A leucine on one helix of the target, lysylphosphatidylglycerol synthetase, sits at the heart of this binding site. Flanking it are an exposed strand edge and a long, arginine-rich stretch.

Target sequence: MARKTIVTLEDDLDGSKASETVIFAVDGTEYEIDLNDEHANELREALRRYTDAARKSSGSRGRSARKPSPNDAKAIRMWALDNGIQVNTRGRIQADVVEQYRAAH

Starting minibinder, 69 residues: SPEYYDLDGEVTMFEDPAGVWIVILMILRGNGKLLYAAIETSRSRRTADRKFDALLDAADRVIERLRRR

Co-folded model of the target and the binder:
């Protein structure tokens, strides 16, 4: 007898089929929530609305936390070389090369 | 399947209309999909500044954790 195990995720807000798990923390307490596409997009857009509006307020702060890992940088350089795209060999990869990589992937 | 892509992190701090400082870290995939958020609150600007700096410093560790998943 062949056995198959099927694991399905249910949206924690309405019980529909979930497509992803999002992790968030509030005041140091971490949560996981399983969401369908609609609810995941709503969460992202809600946070984006606040952060976009905040950039206009007096006293606000914003800073990018993004840094490519060494594995990410190596993969982008290898992809660029394989595709004939000029890329620096050390330091931070040029933004236009990163944009081209993202568009192709 | 293994797909290689950048993760984008942003830390933002602002005061809401009730006078509460809110600090938000968001980490997104290159396609804009949200993977992680951290929200901290404080009535003190000084504490909010400290939380902002702490989240900015921790972001690399959080990104590494997400890549292992």
């Amino acid at each position: 007898m062949a056995r198959k195990t099927i694991v399905t995720l249910e949206d924690d807000l309405d019980g529909s089929k979930a497509s992803e798990t999002v992790i968030f923390a509030v005041d140091g307490t971490e949560y996981e929530i399983d969401l369908n596409d609609e609810h995941a997009n709503e969460l992202r857009e809600a946070l984006r609305r606040y952060t976009d509006a905040a950039r206009k307020s007096s006293g606000s702060r914003g800073r990018s936390a993004r840094k490519p890992s060494p594995n990410d940088a190596k993969a982008i350089r290898m992809w660029a070389l394989d595709n004939g795209i000029q890329v620096n060999t050390r330091g931070r990869i040029q933004a236009d090369v990163v944009e081209q990589y993202r568009a192709a992937h | 399947s293994p797909e290689y892509y950048d993760l984008d992190g942003e830390v933002t701090m602002f005061e809401d209309p009730a006078g509460v400082w809110i600090v938000i870290l968001m980490i997104l995939r290159g396609n804009g999909k949200l993977l992680y958020a951290a929200i901290e609150t404080s009535r003190s600007r000084r504490t909010a500044d400290r939380k902002f700096d702490a989240l900015l410093d921790a972001a690399d560790r959080v990104i590494e954790r997400l890549r292992r998943r």

All structures and shifts in binding described here come from computation, and no experiment has checked them.

That leucine is the target's L47, and the binder's second strand lies across it. The binder's first strand pairs with the arginine-rich stretch, and its third with the edge at target I23 to D27. Each round mutates the baseline, the best binder so far.

## Round 1: M26F

What happens when M26F puts a ring on the binder's second strand?

Result: The mutation is predicted to be damaging. Methionine rests against target L47, whereas the phenylalanine variant cannot be placed reliably on the target. A rigid ring may be too bulky here.

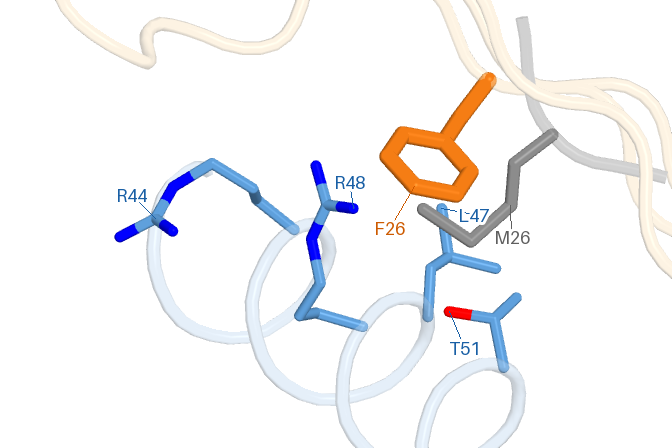
M26F near target R44, L47, R48 and T51, with the old side chain gray, the new one orange and target residues blue. Dashes in these pictures mark polar contacts in a single prediction; a bond that most other predictions lack is treated as absent in the text.

## Round 2: E64A

Does trimming the binder's helix with E64A matter?

Result: It is predicted to be tolerated. Neither side chain keeps a lasting hold on the target. A salt bridge appears elsewhere, from binder K33 to target D37, without evident benefit.

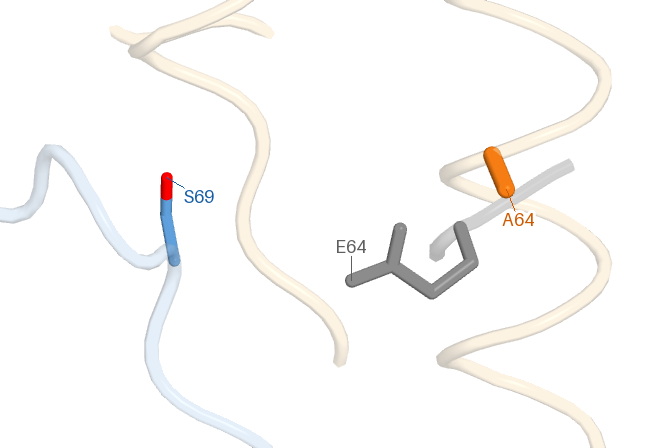
E64A beside target S69.

## Round 3: F52Q

How does F52Q, a polar substitution in the helix, fare?

Result: The prediction is severely damaging. The ring lies along target R61, G62 and R63, and without it no dependable binding arrangement emerges. Glutamine is probably a poor cover for backbone and the hydrocarbon stems of arginines.

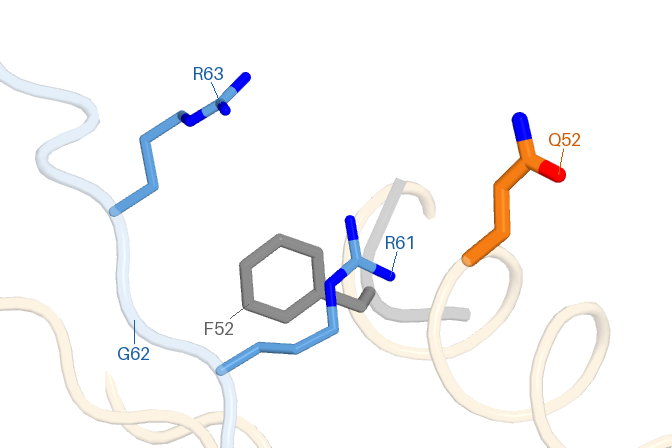
F52Q overlaid on the baseline pose, with target R61, G62 and R63.

## Round 4: Y5E

What does Y5E do in the binder's opening loop?

Result: Predicted binding is essentially unchanged. Tyrosine has no persistent partner, while glutamate makes a salt bridge with target R102 and hydrogen bonds to N71 and, through its backbone, S69. Exposed polar contacts may barely repay the water they displace.

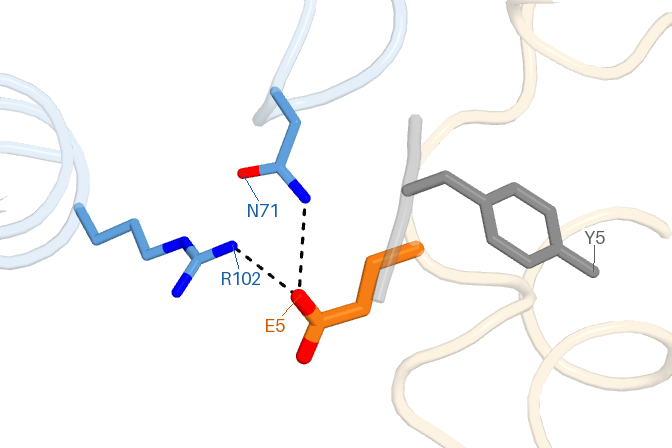
Y5E with target N71 and R102, the old binder overlaid on the new pose.

## Round 5: M26E

What follows when M26E brings a charge to the second strand?

Result: This is predicted to be tolerated. Glutamate only grazes target L47 and T51, and the binder's E10 and L28 lose their contacts with target R48 and R44. Since phenylalanine fares worse, a slender shape may matter more here than hydrophobicity.

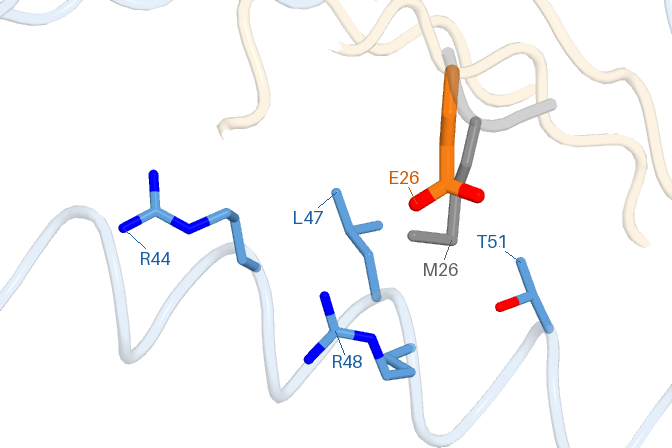
M26E among target R44, L47, R48 and T51.

## Round 6: E40D

Does shortening a third-strand acid through E40D make a difference?

Result: The predicted effect is neutral. Aspartate exchanges packing against target D27 for hydrogen bonds to the backbone of D27 and G28. Either acid leaves two negative charges close together.

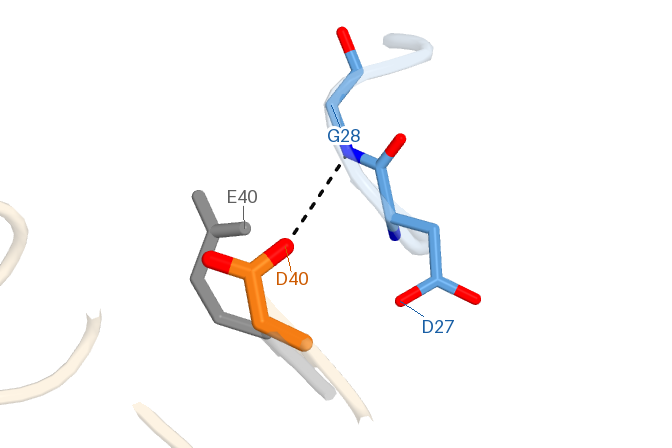
E40D next to target D27 and G28.

## Round 7: F52M

What if F52M replaces the helix's ring with a flexible chain?

Result: The swap is predicted to be tolerated. Methionine covers the same target residues, R61 to R63, and binder T12 gains a hydrogen bond to target R55. Set against glutamine, this suggests that nonpolar bulk counts, aromatic or not.

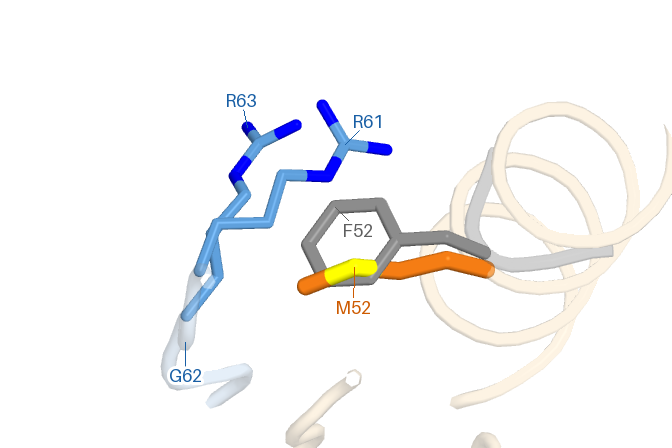
F52M with target R61, G62 and R63.

## Round 8: L56V

One helical turn along, what comes of L56V?

Result: Little change in binding is predicted. Leucine sits against target R63 and A65, while the shorter valine just brushes A65 and K67. Binder F14 loses target Y50 and the K33 bridge to target D37 reappears. Close packing at 56 seems dispensable.

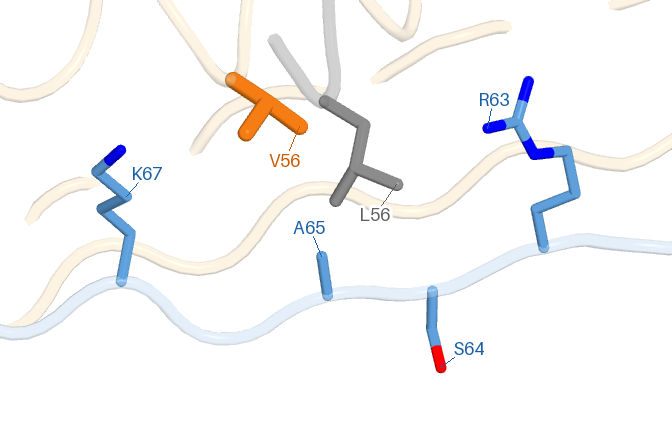
L56V facing target R63, S64, A65 and K67.

## Round 9: L34A

How does the loop before the third strand respond to L34A?

Result: This mutation is predicted to be damaging. Leucine nestles among target V22, L43 and R44, spanning strand and helix. Alanine probably leaves that hollow unfilled, and the modelled complex becomes uncertain.

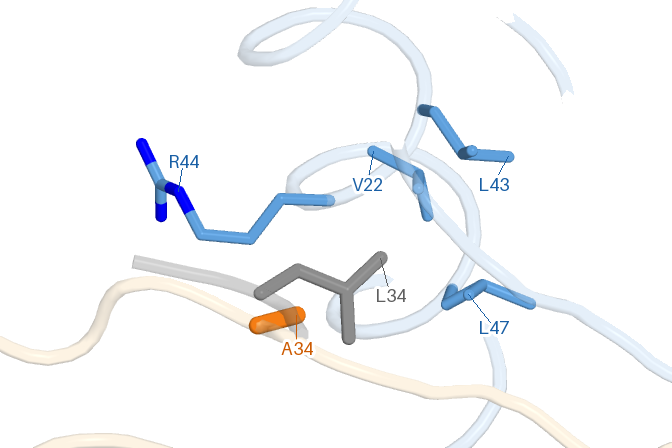
L34A overlaid on the baseline pose, with target V22, L43, R44 and L47.

## Round 10: R45E

What does reversing a helix charge with R45E bring?

Result: The reversal is predicted to be tolerated. Arginine's hydrogen bond to the backbone of target G59 disappears, and glutamate finds no regular partner. Binder E40 gains a bond to target G28, possibly compensating. The baseline is still the starting design.

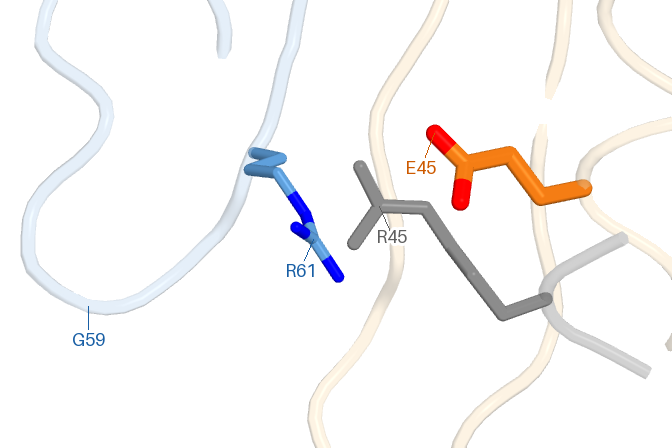
R45E near target G59 and R61.

## Round 11: K51A

What is the effect of K51A, also in the helix?

Result: It is predicted to be advantageous and enters the baseline. Lysine only skims target D27, and alanine has no sustained contact. Elsewhere, binder T12 and I22 settle against target A54 and Y50, and L7's backbone bonds to target S69. The benefit may be indirect, since alanine favors helices and could let the binder seat differently.

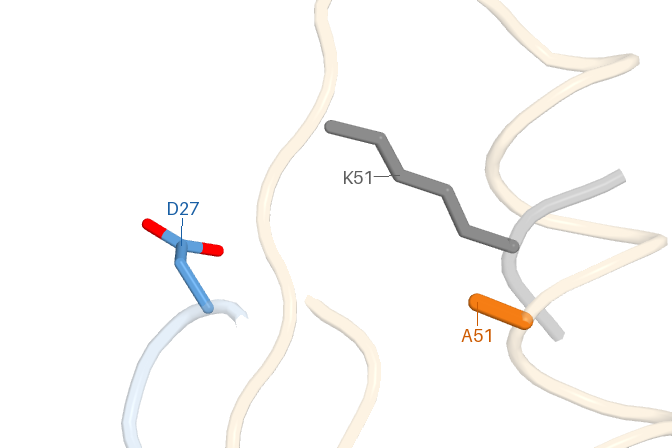
K51A with target D27.

## Round 12: F14L

On the first strand, how does F14L fare?

Result: F14L is carried forward, as it is predicted to be advantageous. Phenylalanine touches target Y50, A53 and A54, while leucine keeps only the alanines. A smaller side chain may fit this shallow surface better, though the contacts alone do not explain the gain.

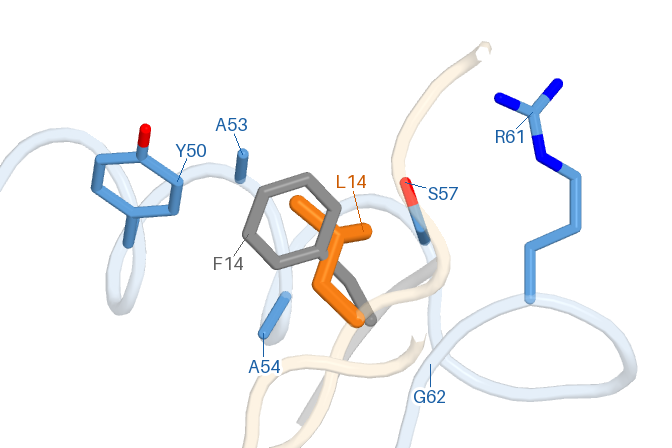
F14L near target Y50, A53, A54 and S57.

## Round 13: L35P

What happens when L35P places proline just before the third strand?

Result: The prediction is advantageous, and proline joins the baseline. The backbone hydrogen bond to target I23 survives, and binder K33 gains one to the backbone of target S19. Proline may stiffen the loop in a shape suited to pairing.

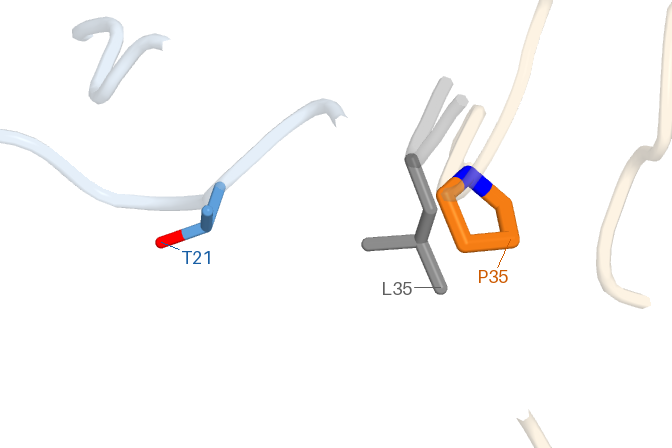
L35P beside target T21.

## Round 14: D8G

What does removing a first-strand side chain with D8G do?

Result: It is predicted to be damaging. The salt bridge to target R66 vanishes, as does binder A59's packing against target K67. Glycine may also loosen the strand.

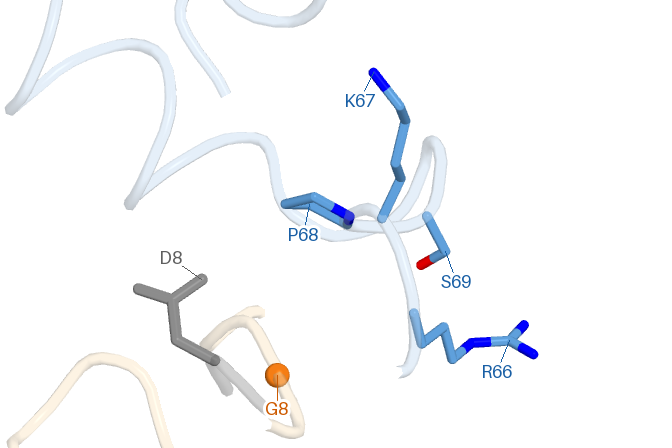
D8G with target R66, K67, P68 and S69.

## Round 15: D8E

And if D8E lengthens that acid instead?

Result: This too is predicted to be damaging. Glutamate bridges both target R66 and R48, and binder D60 and R69 gain contacts, but binder E10 and M26 lose their packing on target R66 and T51. Taken with glycine, this suggests that aspartate's short reach matters along with its charge.

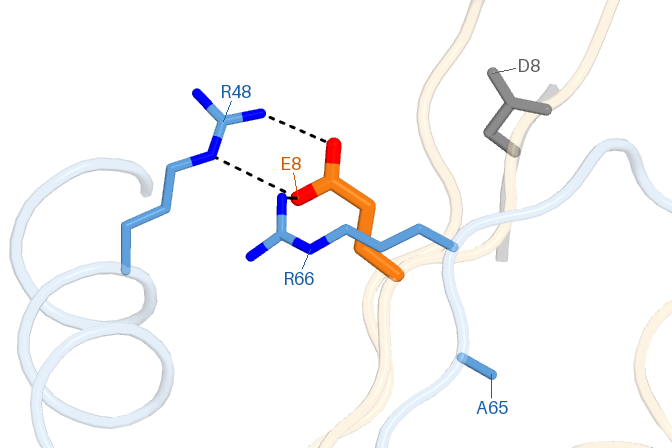
D8E with target R48, A65 and R66, the old binder overlaid on the new pose.

## Round 16: F52N

Back in the helix, how does F52N fare?

Result: A strongly damaging effect is predicted. In the current baseline, the ring covers target R63, S64 and A65. Asparagine instead hydrogen-bonds to target S57, and the binder shifts, losing D8's salt bridge to target R66 and G9's pairing with target K67. As with glutamine, an amide seems unable to replace nonpolar packing.

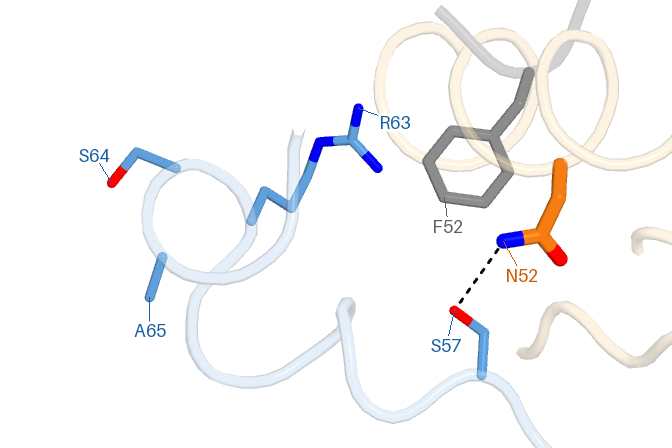
F52N with target S57, R63, S64 and A65.

## Round 17: I22V

Does I22V, one carbon fewer on the second strand, register?

Result: It is predicted to be tolerated, and isoleucine stays. Both branched side chains lean on target Y50, so the extra methyl group appears to add little.

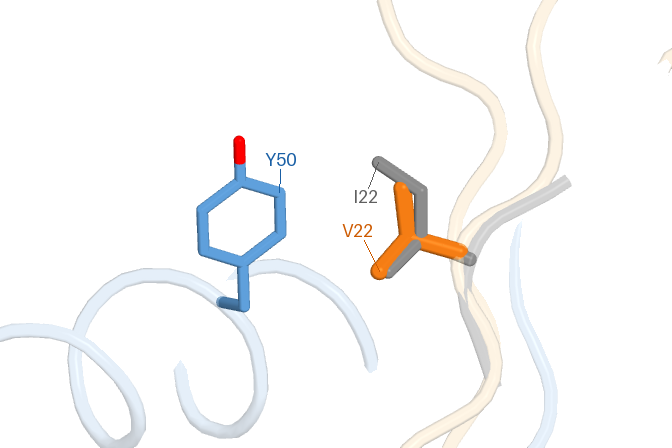
I22V against target Y50.

## Round 18: G32D

What comes of G32D, in the loop after the second strand?

Result: The mutation is predicted to be highly damaging. Glycine lightly touches target R44 and R48, yet aspartate, despite its opposite charge, yields no trustworthy complex. The turn may need glycine's backbone freedom or lack room for a side chain.

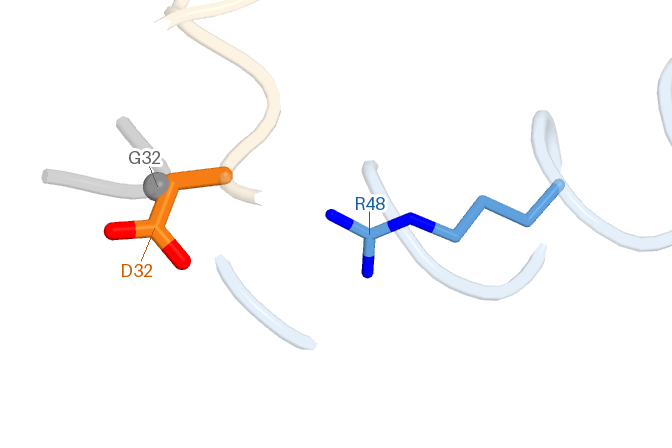
G32D overlaid on the baseline pose, with target R48.

## What this target wants

The best design carries F14L+L35P+K51A. It is predicted to bind far better than the start, with a confidently modelled interface.

Final sequence: SPEYYDLDGEVTMLEDPAGVWIVILMILRGNGKLPYAAIETSRSRRTADRAFDALLDAADRVIERLRRR

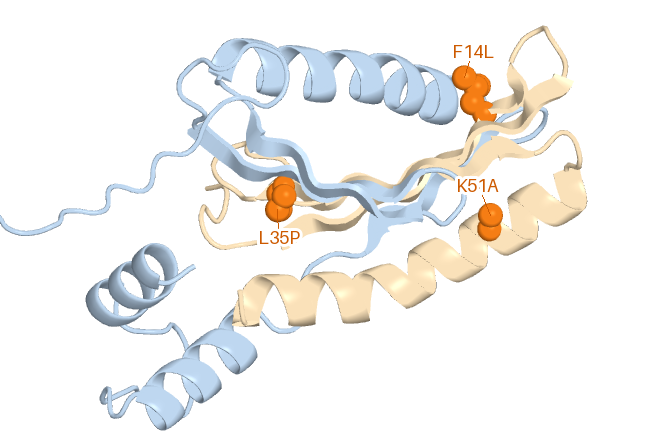
The final complex, target pale blue and binder pale orange, with side chains that differ from the start as orange spheres.

The predictions favor backbone pairing on both flanks. Binder P35, A37 and I39 follow target I23 to D27, while binder G9, V11, M13 and E15 follow target K67 back to R61, about two residues along from the starting register. Between them, binder I22, I24 and M26 cover target L47, Y50 and T51, although glutamate is accepted at 26.

On the binder, the predictions favor a large nonpolar residue at 52, leucine at 14 and 34, aspartate at 8, glycine at 32, proline at 35 and alanine at 51. They weigh against amides at 52, phenylalanine at 26, alanine at 34, aspartate at 32, and glycine or glutamate at 8. Extra salt bridges alone bring no predicted reward, so fit appears to matter more than added charge.